The target is a bacterial cupin type-2 domain-containing protein.

Target sequence: MALKTLFAALAAATLLAPAAHADPMPENSNQKPVVRTVFDQLTNIPGKSLEAVTVSYPPGAKSGAHHHASSAFIMAYVISGAIRSQVEGEPARIYQAGETWQEAPGAHHTISENASATDHAELLAVFLIDTGDGPLTTDDVTEDEPPR

Starting minibinder: QARFATARELRAAGNRFARGAARYLGPEEAETFRDDVLRLFNNLIELAGGDGEDRPFRLLPDSDDDAEEFERRIERLEEESRRRYEEQQ

The two are predicted to dock like this:
Amino acid sequence: MALKTLFAALAAATLLAPAAHADPMPENSNQKPVVRTVFDQLTNIPGKSLEAVTVSYPPGAKSGAHHHASSAFIMAYVISGAIRSQVEGEPARIYQAGETWQEAPGAHHTISENASATDHAELLAVFLIDTGDGPLTTDDVTEDEPPR
Amino acid sequence: QARFATARELRAAGNRFARGAARYLGPEEAETFRDDVLRLFNNLIELAGGDGEDRPFRLLPDSDDDAEEFERRIERLEEESRRRYEEQQ
Repeated sequence: MALKTLFAALAAATLLAPAAHADPMPENSNQKPVVRTVFDQLTNIPGKSLEAVTVSYPPGAKSGAHHHASSAFIMAYVISGAIRSQVEGEPARIYQAGETWQEAPGAHHTISENASATDHAELLAVFLIDTGDGPLTTDDVTEDEPPR
Repeated sequence: QARFATARELRAAGNRFARGAARYLGPEEAETFRDDVLRLFNNLIELAGGDGEDRPFRLLPDSDDDAEEFERRIERLEEESRRRYEEQQ
């Protein structure tokens, strides 16, 4: 059911999110983005759910190439900072706060990273998905960097 | 410099999401789904603590007290969604 503990649980307290998101961490140049569930609900359409997560990118952070759940239609919305993103078959772009991109069901998300080495970035991802389909993201462990 | 998106921008994004999703739904489903999306995005704006359309949108709470209130609001929204789903069945 819903994962309502995202912010209240402070699960990220063990990780490293800087307390203010304002100061860059000294450090570890290989930090990974942090995903938190905001909302996971059924819809008026039987068999379809809406899920929303935030993805927090410390400076320089990158996700590996990945696919999402096969039924999921996704929109990412940049809350702050700037995210470099590429869905396979499209050019890579940098998205600023307020901008969005969408990913069709079955899309391969090949680049997802903070475009800044010094500033934090954050996005909201919203999924229309078949209820119970998952996992929301599956990393590519065998795929090389795709051509641009 | 690094700026935050605004509630107006988030509301516009919600409309964009609903239009994009409609391609993967039947026409009647797309209409009812649009209402779900608009409700979700309005609730996200409320969770960010803001009324004005030009306010910076911040979804993450700044303090432990804000985090507890944020979680309670999420729980209320999810319960409302569950009730609406049950009424549709």

All structures and outcomes described here are computed predictions, and none has been measured in an experiment.

What does D36G/E71D/E75R do to binding? Predicted binding holds steady, so the starting design remains the running best. The binder's Asp36 hydrogen-bonds to the target's Asn44 and rests against Thr43, contacts that glycine gives up. The new Asp71 forms a salt bridge with the target's Arg36, which may offset that loss, while binder position 75 makes no lasting contact either way.

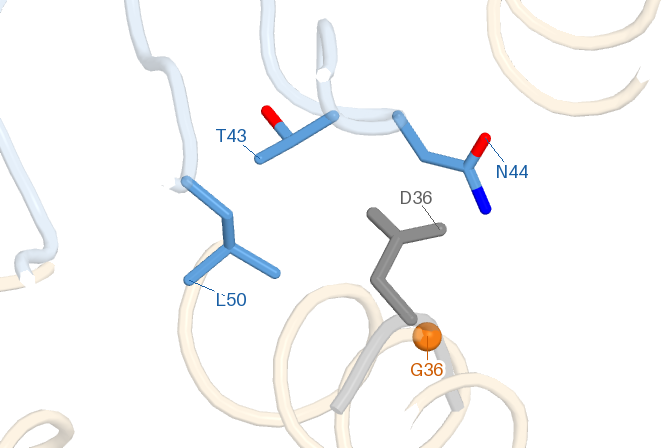
D36G, with the old side chain in gray, the new one in orange, and the target's Thr43, Asn44 and Leu50 in blue. Only one of the repeated predictions is pictured each time, with dashes for its possible hydrogen bonds; the text follows the consensus of the predictions, so the two can differ.

Does the F4I/F17I/E71W variant bind more tightly or more loosely than the running best? More loosely, by prediction, and it is dropped. In helix 1, the binder's Phe17 touches the target's Leu50, Phe73, Met75 and Val126, whereas isoleucine reaches only the last two. The binder's Ile4 also loses most of its hold on the target's Ile79 and Ser80, although Trp71 finds the target's Val38. Poorer hydrophobic filling is a plausible cause.

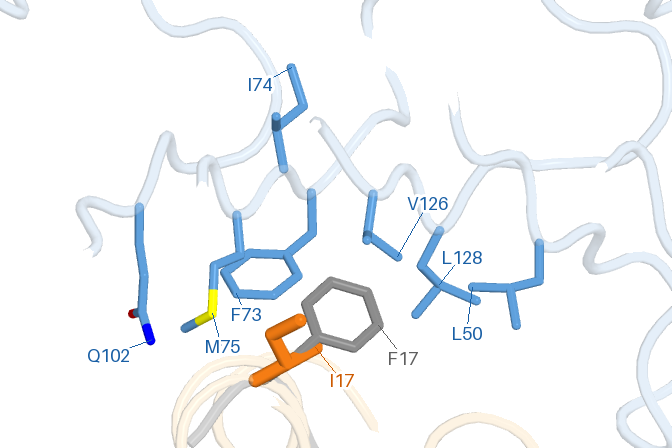
F17I among the target's Leu50, Phe73, Met75 and Val126.

What happens to binding if L40F/L44E is introduced? Predicted binding increases, and this variant becomes the running best. In helix 2, Phe40 keeps leucine's contacts with the target's Phe39 and Leu50 and adds Gln41. Glu44 lies against the target's Val38 and Phe39, where leucine only grazed Val38 and Leu124. The larger ring may cover these strands better, but the binder also shifts, and neither edit is tested alone.

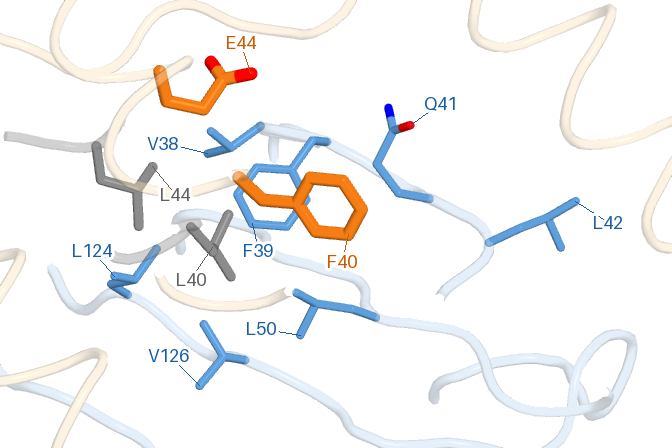
L40F/L44E beside the target's Val38, Phe39, Gln41 and Leu50.

Does F17L/E44W improve the fit with the target? No, modelled binding is about the same, and the running best stays. The binder's Leu17 keeps the target's Phe73, Met75 and Val126 but loses neighbors including Leu50 and Leu128. Trp44 trades the target's Phe39 for Leu124 as the binder repositions. Its bulk might compensate for the smaller side chain at 17.

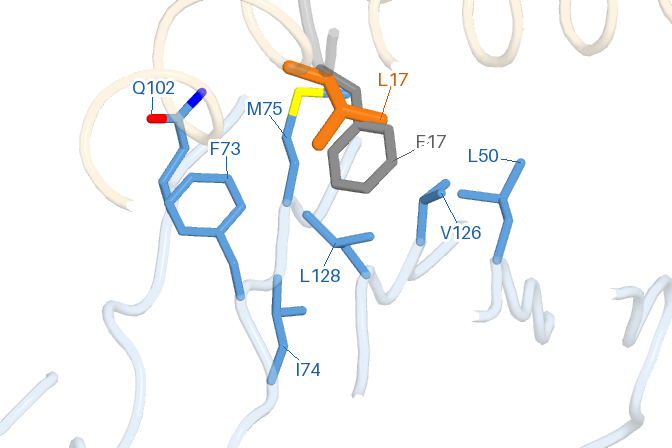
F17L with the target's Leu50, Phe73, Met75, Val126 and Leu128.

What does T6S/E9D/F40L do to binding? It weakens predicted binding and is not kept. The binder's Leu40 still meets the target's Gln41 and Leu50 but lets go of Phe39, and the pose changes. Asp9 settles closer to the target's Tyr77, while binder position 6 stays out of contact. Losing the aromatic ring at 40 is the likeliest explanation, though it is not isolated.

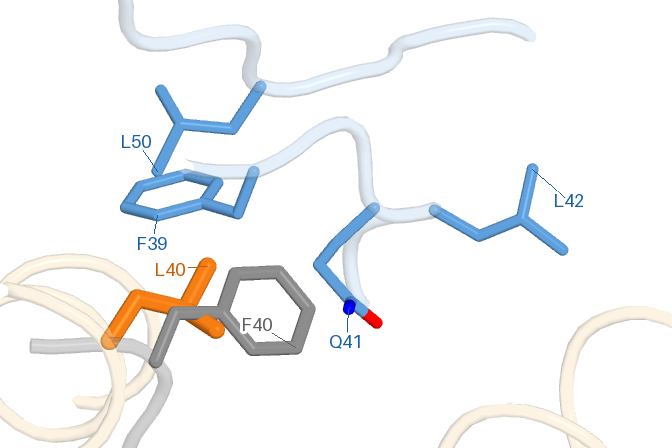
F40L near the target's Phe39, Gln41 and Leu50.

Is T32Y/F70S a tighter or a looser binder than the running best? Looser in the prediction, so it is set aside. The binder's Thr32 nestles against the target's loop residues Asn44 and Ile45, while Tyr32 offers just a backbone hydrogen bond to Asn44. In helix 3, Ser70 loses phenylalanine's contact with the target's Asp40. The binder moves and its Asp36 loses part of its grip on that loop, so either edit could be responsible.

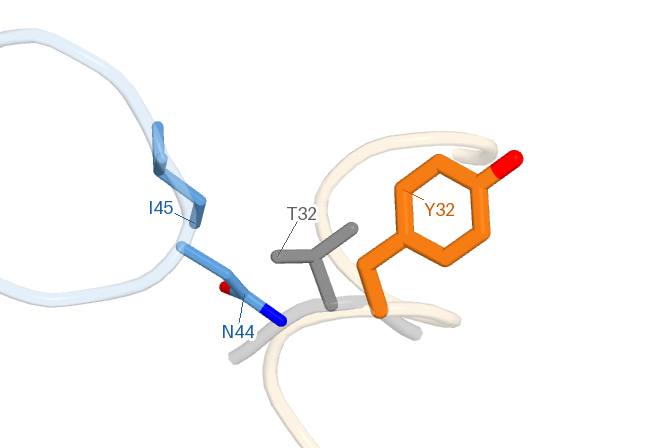
T32Y next to the target's Asn44 and Ile45.

If F33L/E44L/I74R goes in, what happens to binding? Computed binding increases, and all three edits are carried forward. The binder's Leu33 retains the target's Ile45 and Leu128 but releases Thr43 and Leu50. The restored Leu44 meets the target's Phe39 and Ala52, and Arg74 brushes the target strand from Thr37 to Phe39, where isoleucine had no stable contact. Leucine probably suits the nonpolar surroundings of position 44 better than glutamate does, but the credit belongs to the set.

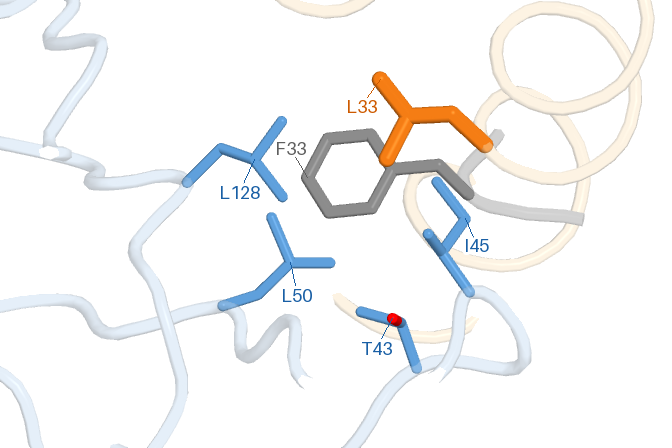
F33L with the target's Thr43, Ile45, Leu50 and Leu128.

Does R16A/L33F/R74P improve complementarity at the interface? No, predicted binding worsens sharply, and the variant is discarded. The binder's Ala16 preserves the backbone hydrogen bond to the target's Gln102, and Phe33 regains the target's Thr43 and Leu50. Pro74 loses arginine's light contacts, and the pose shifts. Proline lacks the backbone NH that a helix relies on, so it may disturb helix 3, although the other edits could contribute.

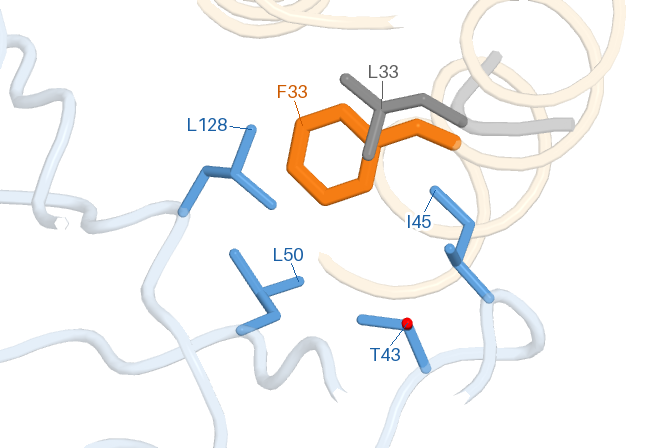
L33F with the target's Thr43, Ile45, Leu50 and Leu128.

How does D36L/Y85N affect binding? It is predicted to weaken it, leaving the running best in place. The binder's Leu36 still touches the target's Thr43 and Asn44 but loses aspartate's hydrogen bonds to Asn44 and Gln41. Asn85 only skims the target's Leu42, whereas tyrosine covered Leu42 and Thr43. Both edits seem to loosen the hold on the same stretch.

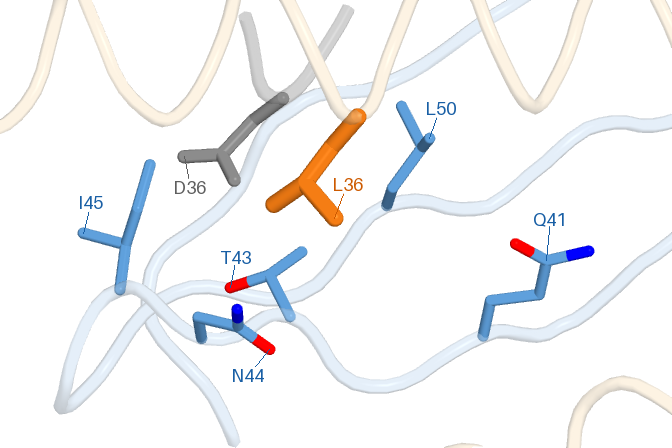
D36L beside the target's Gln41, Thr43 and Asn44.

Does A2Q/D36F/R74T bind more tightly or more loosely than the running best? It is modelled as looser and is not adopted. The binder's Phe36 spreads over the target's Phe39, Leu42, Thr43, Asn44 and Leu50, again without aspartate's hydrogen bonds. Binder positions 2 and 74 make only glancing contact before and after. Extra surface at 36 apparently does not replace polar pairing.

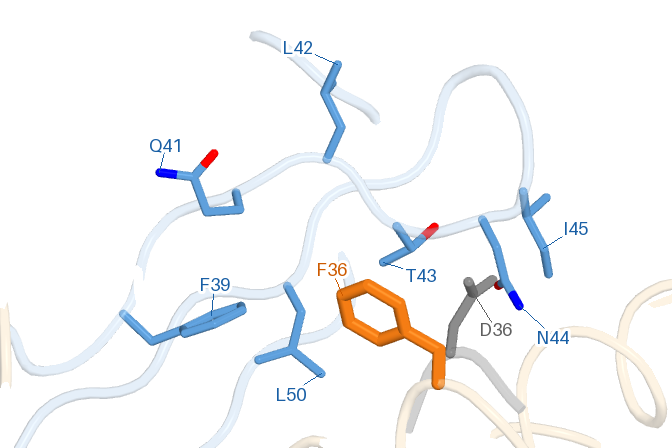
D36F among the target's Phe39, Leu42, Thr43, Asn44 and Leu50.

What happens to binding with F17S/R39Y/R74M? Predicted binding falls steeply, and the edits are dropped. The variant cannot be placed reliably on the target, so its contacts are unknown. In the running best, the binder's Arg39 and Arg74 touch only lightly, while Phe17 sits among the target's Leu50, Phe73, Met75 and Val126 to Leu128. A small polar serine in that hydrophobic patch is the leading suspect.

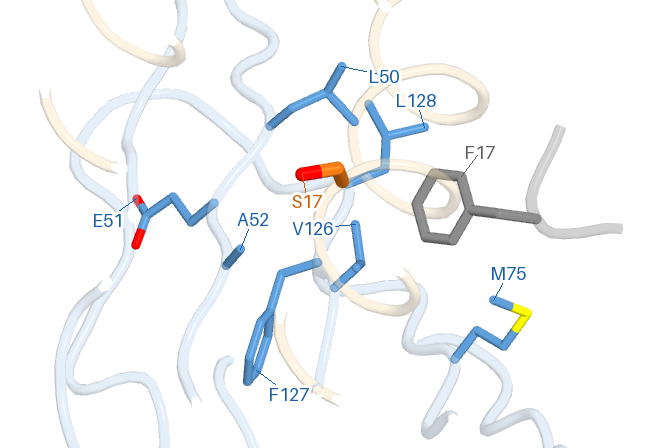
F17S, with the variant laid onto the earlier design's pose, near the target's Leu50, Met75, Val126 and Leu128.

Does N43D/F57V/L60I improve the fit with the target? Yes, predicted binding improves, making this the running best. In the binder's loop, Val57 gains the target's Ile79, and Ile60 keeps the target's Thr54 while exchanging Arg36 for Ser56 and Glu122. Asp43 stays against the target's Phe39 but loses a hydrogen bond to Gln41. The binder's Ala5 also gains a backbone-to-backbone hydrogen bond with the target's Ile79, so better seating of both loops may explain the gain.

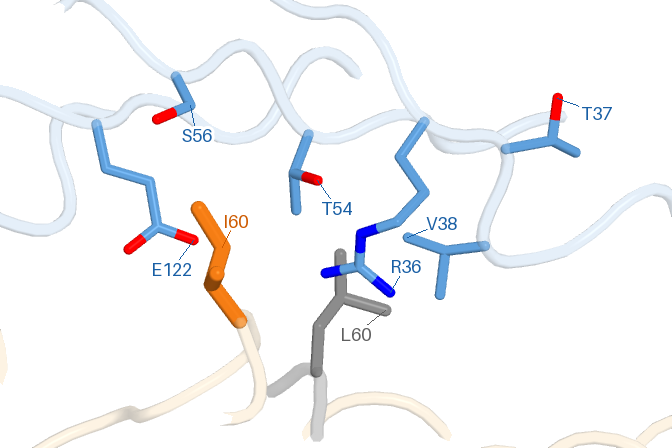
L60I near the target's Arg36, Thr54, Ser56 and Glu122.

What does R58S/E78R do to binding? It weakens computed binding and is not kept. The binder's Glu78 leans on the target's Phe39 and hydrogen-bonds to Gln41 and the Asp40 backbone. Arginine replaces all this with a salt bridge to Asp40, seemingly a poor trade. Binder position 58 has no lasting contact in either form, though it could influence the loop's shape.

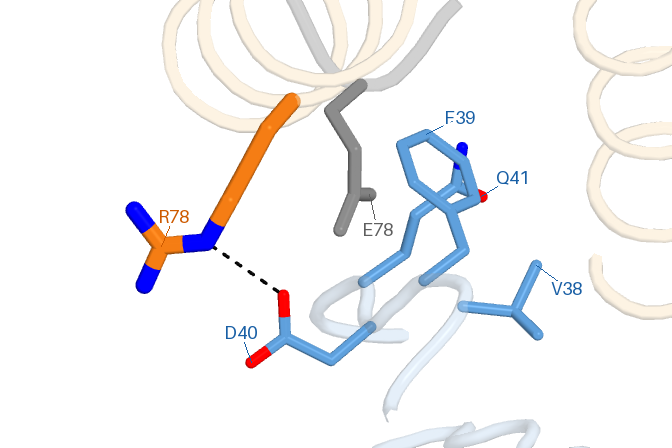
E78R beside the target's Phe39, Asp40 and Gln41.

Is binding tighter or looser with E9Q/F40I/E78Y? It is predicted to be much looser, so the running best stands. The binder's Ile40 holds the target's Phe39 and Gln41 but no longer reaches Leu50, Glu51, Ala52 or Val126. Tyr78 forfeits glutamate's hydrogen bonds, and Gln9 draws back from the target's Tyr77. These losses probably add up.

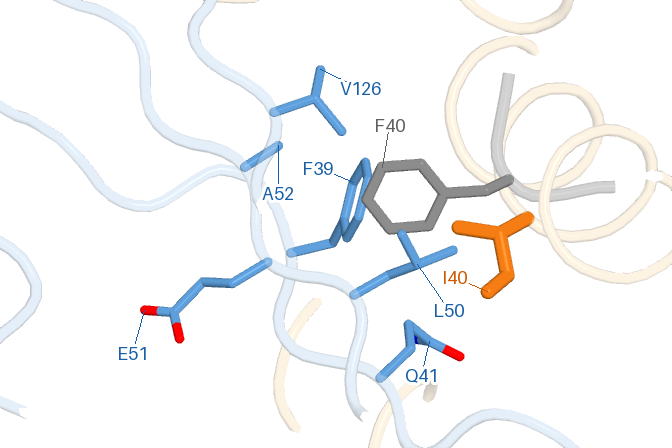
F40I with the target's Phe39, Gln41, Leu50, Glu51, Ala52 and Val126.

What happens to binding once A5E/I60Q/Y85R is introduced? Predicted binding decreases, and the variant is set aside. The binder's Glu5 loses alanine's contacts with the target's Tyr77 and Ile79, including the backbone pairing. Gln60 hydrogen-bonds to the target's Thr54 and touches Arg36 but leaves Ser56 and Glu122. Arg85 keeps the target's Leu42 and loses Thr43. Detachment of the binder's N-terminal loop may be the main cost.

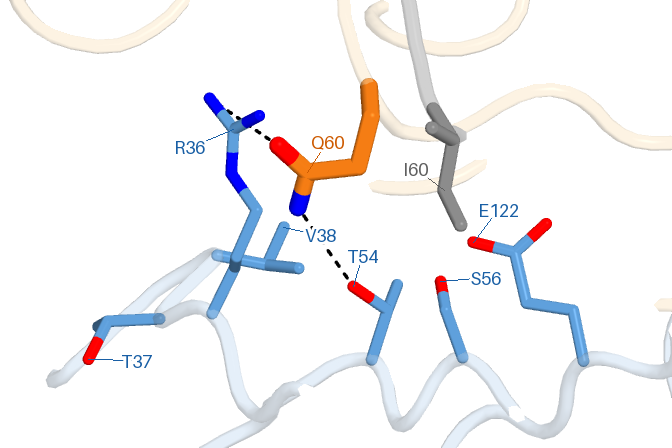
I60Q near the target's Arg36, Thr54, Ser56 and Glu122.

Does N42D/D66A/Y85R improve complementarity at the interface? No, predicted binding is essentially unchanged, and so is the running best. Binder positions 42 and 66 stay clear of the target. Here Arg85 covers the target's Leu42 and Thr43, as tyrosine does, and adds hydrogen bonds to Asn44 and the Leu42 backbone. This tolerance suggests that the previous variant suffers more from A5E or I60Q.

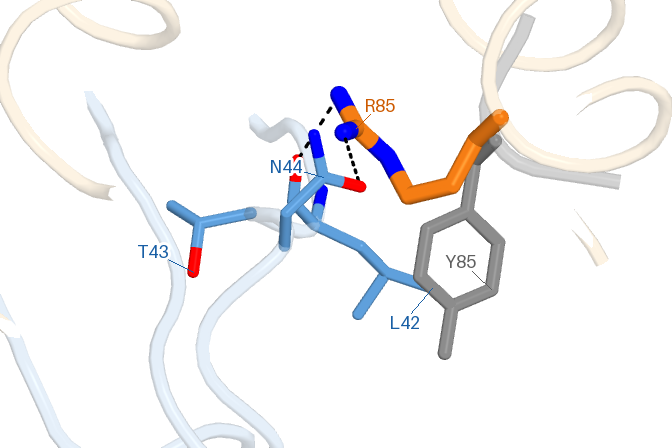
Y85R beside the target's Leu42, Thr43 and Asn44.

The best design overall carries F33L/L40F/N43D/F57V/L60I/I74R. It is predicted to bind far better than the start, with a confidently modelled interface.

Final sequence: QARFATARELRAAGNRFARGAARYLGPEEAETLRDDVLRFFNDLIELAGGDGEDRPVRLIPDSDDDAEEFERRRERLEEESRRRYEEQQ

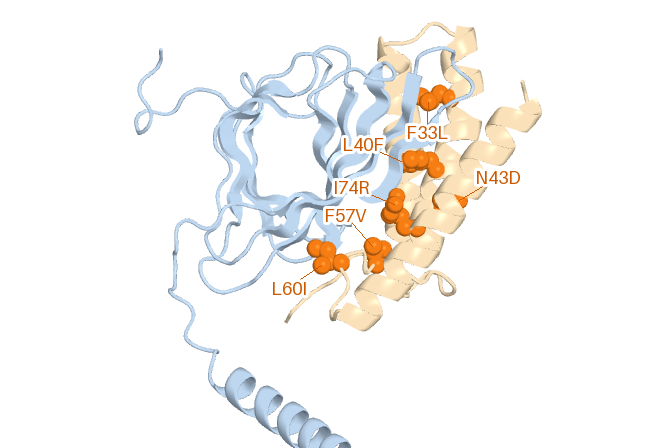
The final complex, with the target in pale blue, the binder in pale orange, and side chains that differ from the start as orange spheres.

The predictions favor a binder that covers the target's hydrophobic strands with large nonpolar side chains: Phe17 against the target's Phe73, Met75 and Val126, and Phe40 between its Phe39 and Leu50. Leucine at 17 is tolerated alongside Trp44. Around these anchors, the favored combination has aliphatic residues at binder positions 33, 44, 57 and 60, and a small Ala5 pairing with the backbone of the target's Ile79. The binder's Asp36 and Glu78 supply hydrogen bonds along the target's Asp40 to Asn44, a stretch that either tyrosine or arginine at binder position 85 can cover.

Because the edits come in groups, what to avoid is an inference. The predictions disfavor variants with serine or isoleucine at binder position 17, a smaller aliphatic residue at 40, a bulky hydrophobe at 36, arginine or tyrosine at 78, glutamate at 5, or proline at 74.